Target, region 4 of bacterial sigma-70: MKFLSGSRPGRWVVWLLYRVLDRPLPVEHAAEWMRIPEHSVDQVLETGALKSLHPTDVLESARRMDAQRREHDERHARDGSGRNAEGR

Starting design, a 93-residue minibinder: SEEMREIIKFLGPAVRELLESKSPEHRAVAVGIFMMVTVNFVPREEAIEIMGLSPKNIKELKRIAEEYPEAVQKAFKKVAKIAKEGMEAAAAQ

Co-folded model of the target and the binder:
Amino acid sequence: MKFLSGSRPGRWVVWLLYRVLDRPLPVEHAAEWMRIPEHSVDQVLETGALKSLHPTDVLESARRMDAQRREHDERHARDGSGRNAEGR
Amino acid sequence: SEEMREIIKFLGPAVRELLESKSPEHRAVAVGIFMMVTVNFVPREEAIEIMGLSPKNIKELKRIAEEYPEAVQKAFKKVAKIAKEGMEAAAAQ
């Protein structure tokens, strides 16, 4: 199971298997889904940004982190466009 | 299609690993996954080819389905439900 990769098909298979078996995700898979370094997983667990390593919790946190990144990028794109329009 | 065939290909090693488990539930899950593939995606013979299942694997899948029909049905229902949930999750990503 560790060799099931970060490709979209591989992530779906990991989801299915760990959900069906009621197992927590390995740290490397959880980090990959959330798009954070593996060494940061302990930190996000400690702060409560990730509730547990179970696939449902990891998916929820990954979605929340993606939404936060997208919102941040959109804010900087708008601010950057306004400033770039002035400074270009 | 191509993404679906890739998924089925990745499920092959998982099925083989689950068949080697000492847990009857894991072996039933292996059968449940195979059934989910053949019911929803491709014919049995194509599933065997894509998943890389040996004659020994097929014999074991059949034996488990015959000896533990209730466990297999339970596993298949769980696999099918979660596979549907996973398709929704993948679409959201």

The site centred on a largely hydrophobic target helix, W12 to L21, and the loop before it. Binder helix 1 lay against the loop and target W12, V13, L17 and L21, helix 2 reached target V20 and L21, and helix 5 covered target W12, W15, L16, R19 and V20. All structures and binding outcomes here were computed, and none had experimental support.

Trial 1 made E3A and K78E in the starting design, the first parent. Binder E3 had formed a salt bridge with target R8, while K78 had paired with target D22 and hydrogen-bonded to the V20 backbone. The predicted interface was far worse than the parent's. The variant had no reliable pose, plausibly because two salt bridges were removed and a carboxylate now faced target D22.

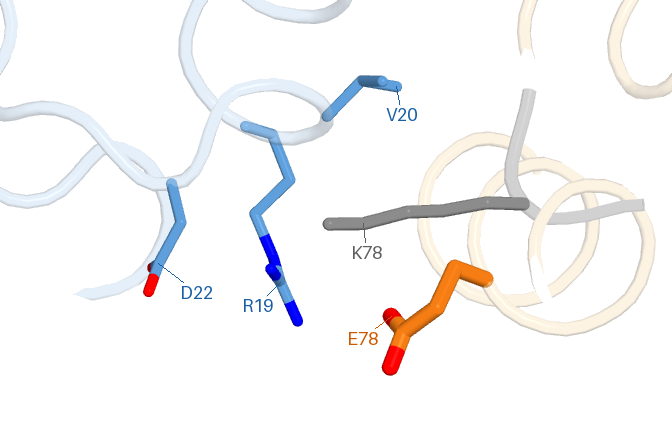
K78E beside target R19, V20 and D22, with the old side chain gray, the new one orange and target residues blue. Only one of the repeated predictions is pictured each time, with dashes for its possible hydrogen bonds; a bond that most other predictions lack is treated as absent in the text.

Trial 2 made F10S and P13E in helix 1, where F10 had rested on target L4, P9, G10 and V13, and P13 on target F3. All told, the variant was predicted to bind more strongly, and it became the parent. S10 kept only target V13, E13 had no stable partner, and binder F41 gained target W12. With several loop contacts lost, the contacts did not readily explain the gain; removing a proline may have helped the helix.

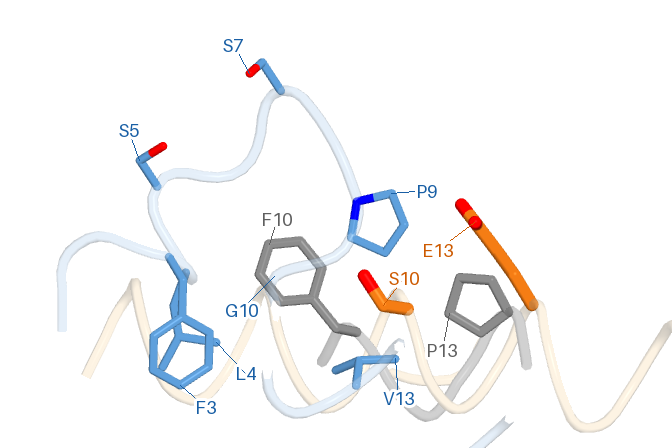
F10S and P13E near target F3, L4, P9, G10 and V13.

Trial 3 combined I7F and A89L. Binder I7 had touched target W12, and A89 had grazed target L59 and R63. The computed verdict was neutral, and the parent stayed. In a shifted pose, F7 met target V13 and L89 reached target W15, L59 and R63. Binder L18 and F41 lost their packing, which may have offset the additions.

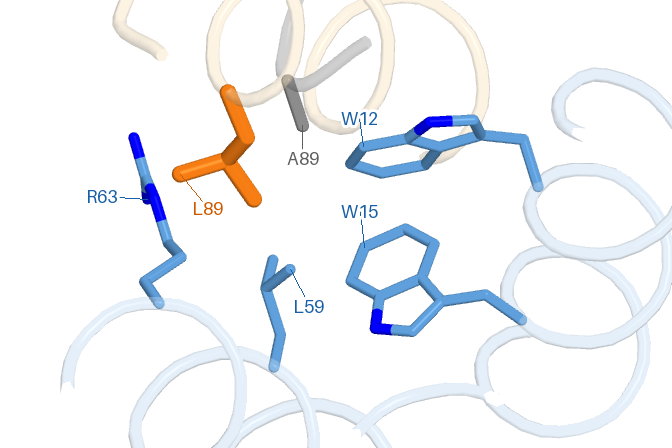
A89L among target W12, W15, L59 and R63.

Trial 4 made I7N and S10F, whose old side chains had touched target W12 and V13, respectively. With these edits the target was expected to be held more tightly, and both were carried forward. N7 hydrogen-bonded to the target G10 backbone and touched V13, while the restored F10 covered target P9, V13, V14 and L17. An amide suits exposed loop backbone and a ring suits the nonpolar surface beside it, but their contributions could not be separated.

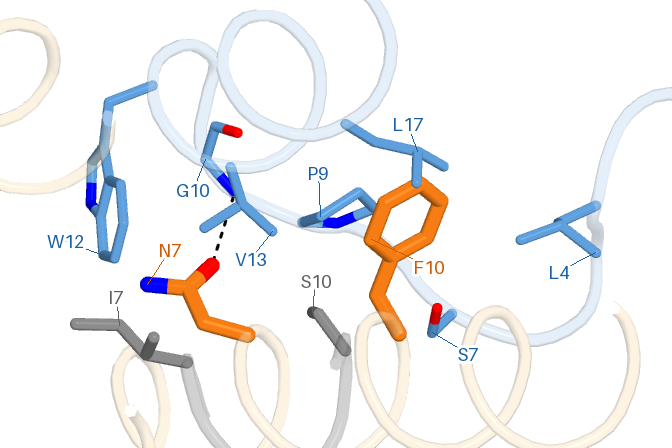
S10F and I7N near target P9, G10, W12, V13 and L17.

Trial 5 made F10L and L11K. Binder F10 had covered target P9, V13, V14 and L17, and L11 had leaned on V13. The modelled interface fell far below the parent's. L10 touched target L4 and V13, K11 still reached V13, and binder N7 lost its hydrogen bond. A charge against the hydrophobic target helix was a likely cost.

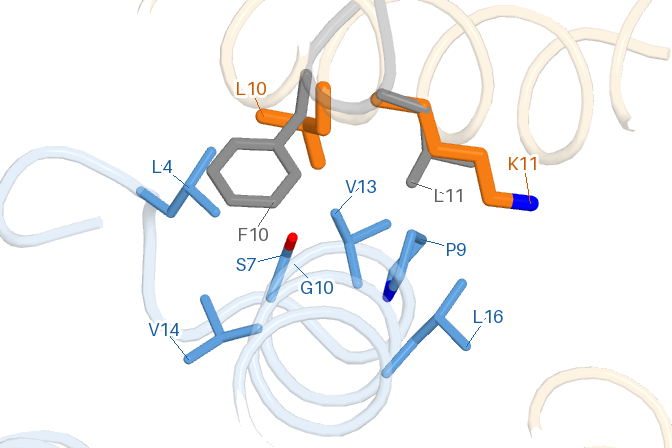
F10L and L11K beside target L4, P9, V13 and L16.

Trial 6 made V79M and E85L in helix 5, where V79 had sat against target V20 and E85 against target W15. Overall, predicted binding was much weaker. No dependable pose emerged. Methionine may have crowded a snug contact, or leucine may have suited a partly exposed position less well than glutamate.

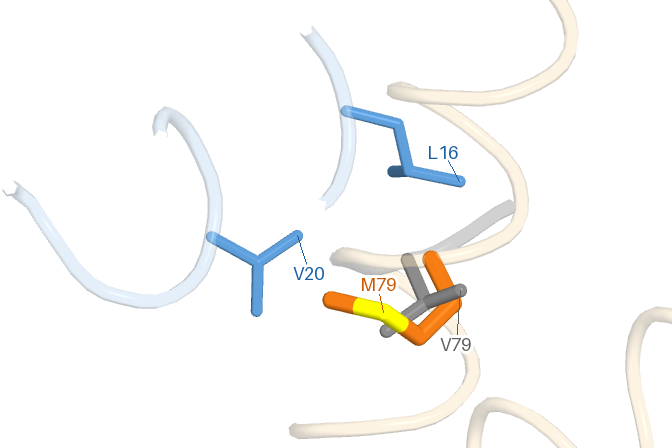
V79M laid onto the parent's pose, with target L16 and V20.

Trial 7 paired F10I with K74E. Binder F10 had spanned target P9, V13, V14 and L17, whereas K74 had no regular partner. The predicted verdict was neutral, so neither edit was kept. I10 touched target F3, P9 and V13, and binder L11 picked up target L17, suggesting that the ring was replaceable.

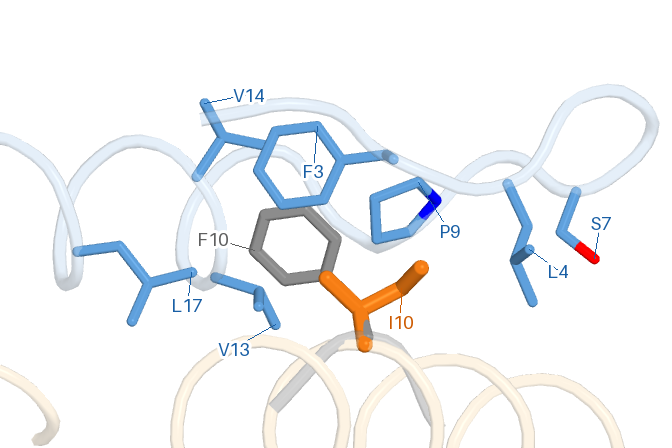
F10I near target F3, P9, V13, V14 and L17.

Trial 8 made N7E and E85G. Binder N7 had bonded to the target G10 backbone and touched V13, and E85 had lain on target W15. Were the pair adopted, the target would be held far more weakly, by prediction. The binder could not be placed with confidence. Glutamate cannot donate a side-chain hydrogen bond as asparagine does, and glycine tends to loosen helices, so either could have been responsible.

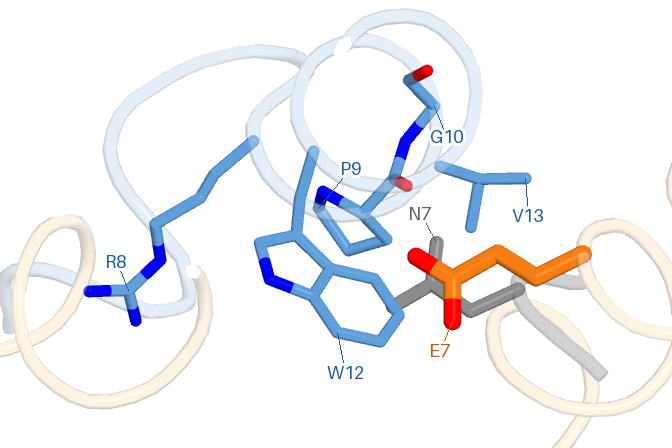
N7E beside target R8, P9, G10, W12 and V13.

Trial 9 made E13H and A83F. Binder E13 had only brushed target L4 and S5, and A83 had sat on target L16. The computed interface was much poorer than the parent's. H13 found no lasting contact, while F83 reached target V13, L16 and V20. The pose moved and binder V29, F41 and I82 lost contacts, as though the ring had wedged the helices apart.

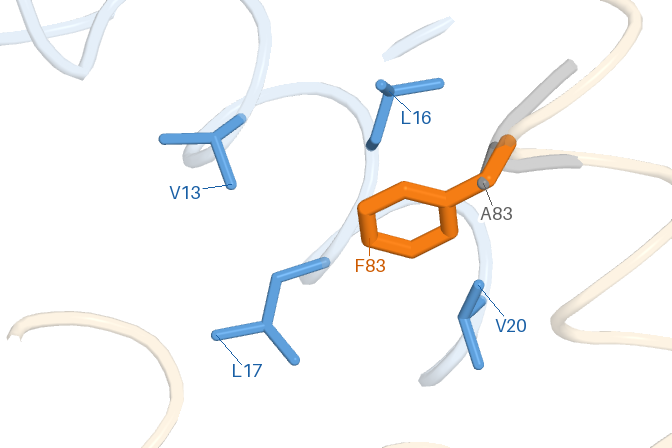
A83F with target V13, L16, L17 and V20, the parent laid onto the new pose.

Trial 10 made F10Q and A83T, replacing the ring on target P9, V13, V14 and L17 and the methyl on target L16. Taken together, the edits were predicted to weaken binding greatly. Q10 hydrogen-bonded to the backbone of target R8 and G10, and T83 met target W12. Binder A89 lost target W33 and L59, and A90 lost target R11, so the branched threonine may have unseated the end of helix 5.

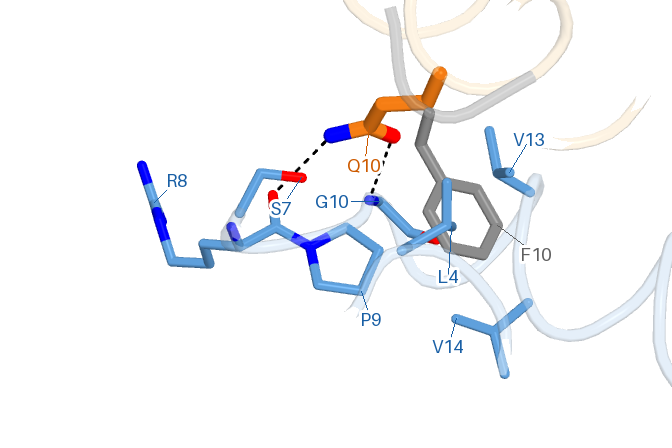
F10Q near target L4, R8, P9, G10 and V13.

Trial 11 made E13Y and A83M. Binder E13 had skimmed target L4 and S5, and A83 had contacted target L16. The modelled verdict was a large loss. Y13 lay on target F3 and S7, M83 touched target W12 and L16, and binder F41 came off W12. Bulk at position 83 was again a plausible cause, though losing E13 could also have mattered.

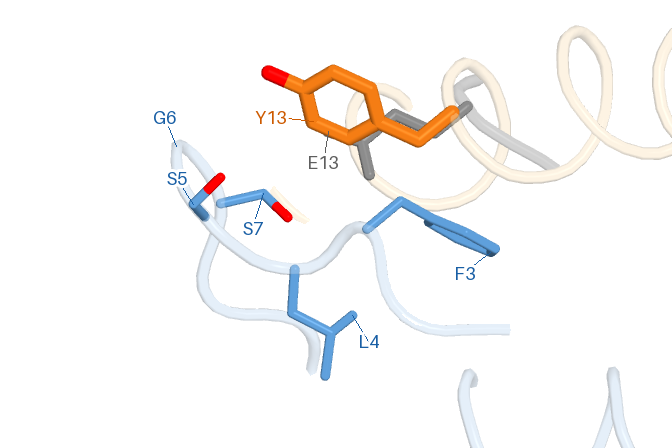
E13Y alongside target F3, L4, S5, G6 and S7.

Trial 12 made E13R and G86K. Both old residues had made only glancing contact, E13 with target L4 and S5, and G86 with target W12, W15 and W33. With the pair in place, the expected hold on the target was far weaker. No trustworthy pose was found. Glycine probably left room for the tryptophans that lysine did not, and added positive charge may have suited this arginine-rich site poorly.

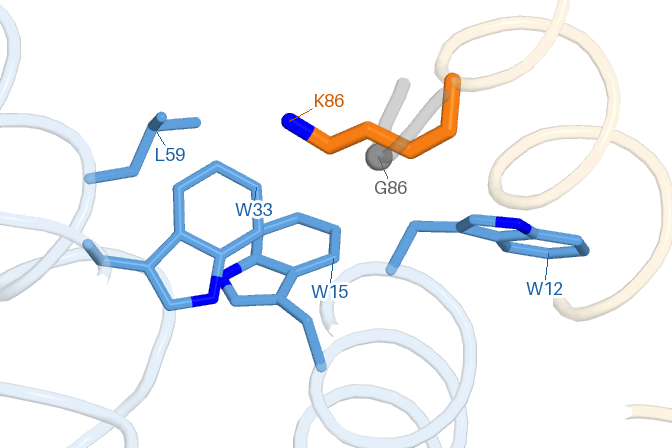
G86K among target W12, W15, W33 and L59.

Trial 13 made E6A and M87L. Binder E6 had hydrogen-bonded to the target R8 backbone, and M87 had rested on target W12. The predicted interface came out far behind the parent's. Neither new residue kept a steady contact, the pose shifted, and binder A89 and A90 lost contacts. Either old side chain may have helped hold the binder in register.

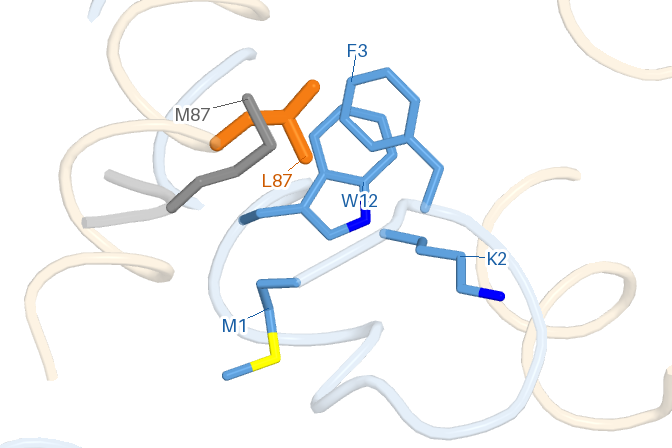
M87L with target M1, K2, F3 and W12.

Trial 14 made K9E and L11S. Binder K9 had scarcely reached target S7, while L11 had pressed on target V13. On the whole, the variant was computed to bind much more weakly. Its pose was uncertain. Losing leucine's nonpolar bulk seemed the likelier cause, although the charge reversal was not tested alone.

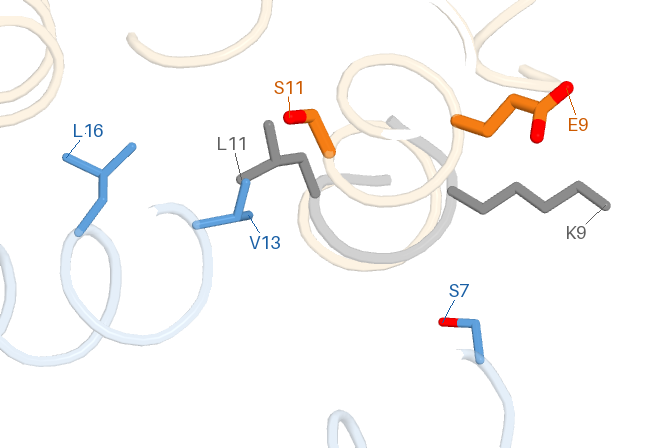
L11S and K9E near target S7, V13 and L16.

Trial 15 made L11F and Q93R. Binder L11 had touched target V13, and the terminal Q93 had hydrogen-bonded to target R11, D66 and the W33 backbone. The predicted verdict was a heavy loss. F11 spread over target W12, V13 and L16. R93 formed a salt bridge with target D66 but sat near target R11, R35 and R69, and binder A90 lost its hold on R11 and W33. Charge repulsion, crowding by the ring or both may have outweighed the new contacts.

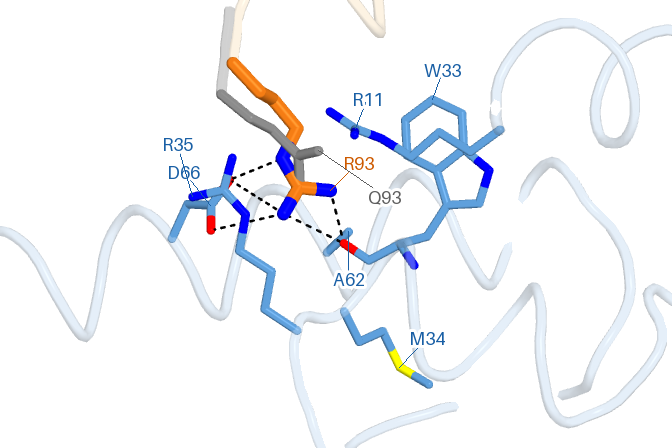
Q93R among target R11, W33, R35 and D66.

Trial 16 made E20Q in helix 1 and A28N in helix 2, where neither old residue had consistently touched the target. With both adopted, the target was predicted to be held more tightly, and the variant became the parent. The new residues also stayed off the target, while binder Q93 gained packing and a backbone hydrogen bond with target R35. Local contacts did not explain the result, so the effect was presumably indirect.

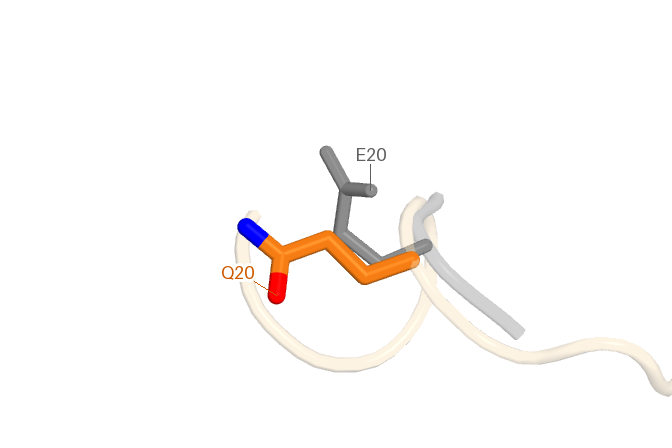
E20Q, with no target residue near enough to be drawn.

Trial 17 made F10A and M35K. Binder F10 had covered target P9, V13, V14 and L17, and M35 had no steady partner on the target. The modelled interface was about equal to that of the parent, which was retained. A10 touched only target P9, and K35 stayed clear. Binder N7 gained target W12, and E13 gained target F3 and the L4 backbone, perhaps compensating for the ring.

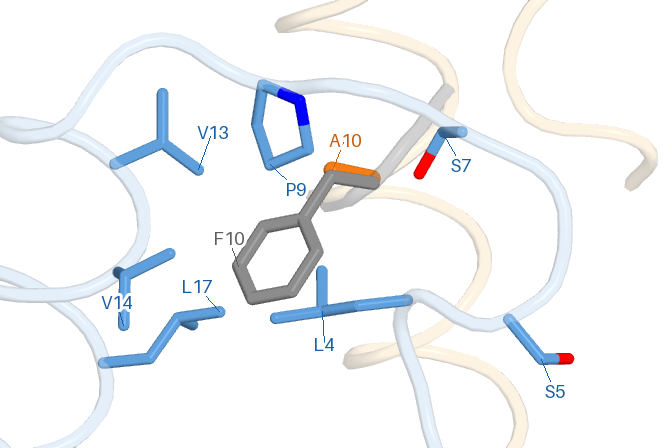
F10A near target L4, P9, V13, V14 and L17.

The best design came from trial 16 and carried I7N, P13E, E20Q and A28N, with F10 back as it began. Its predicted interface was confident and far better than the starting one.

Final design: SEEMRENIKFLGEAVRELLQSKSPEHRNVAVGIFMMVTVNFVPREEAIEIMGLSPKNIKELKRIAEEYPEAVQKAFKKVAKIAKEGMEAAAAQ

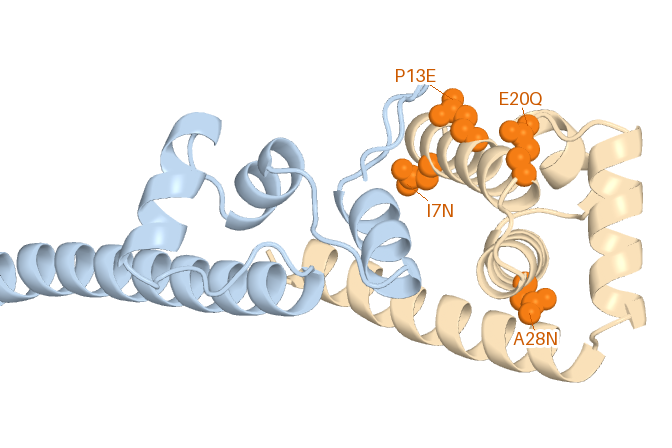
The final complex, with the target pale blue, the binder pale orange and side chains that differ from the start as orange spheres.

The predictions favored a close nonpolar fit around the target helix: binder L11 on V13, A14 on L17, L18 on L21, V29 and V79 on V20, F41 and M87 on W12, and I82 across W15, L16, R19 and V20. They favored small residues where helix 5 came close, at A83 and G86, with A89 and A90 against target W33. At the edges they favored polar groups, with binder E6, N7 and K78 bonding to target backbone, E85 lying on target W15, and a neutral Q93 among target R11, R35 and D66. Binder position 10 was tolerant despite its broad contacts, and glutamate was the residue retained at position 13.

The predictions disfavored variants with larger residues at binder positions 83 or 86, a charged, small polar or aromatic replacement for L11, arginine at 93, or glutamate at 7 or 78. Those replacing E6, V79, E85 or M87 also fared badly. Because every trial paired two edits, each of these single-position preferences remained an inference.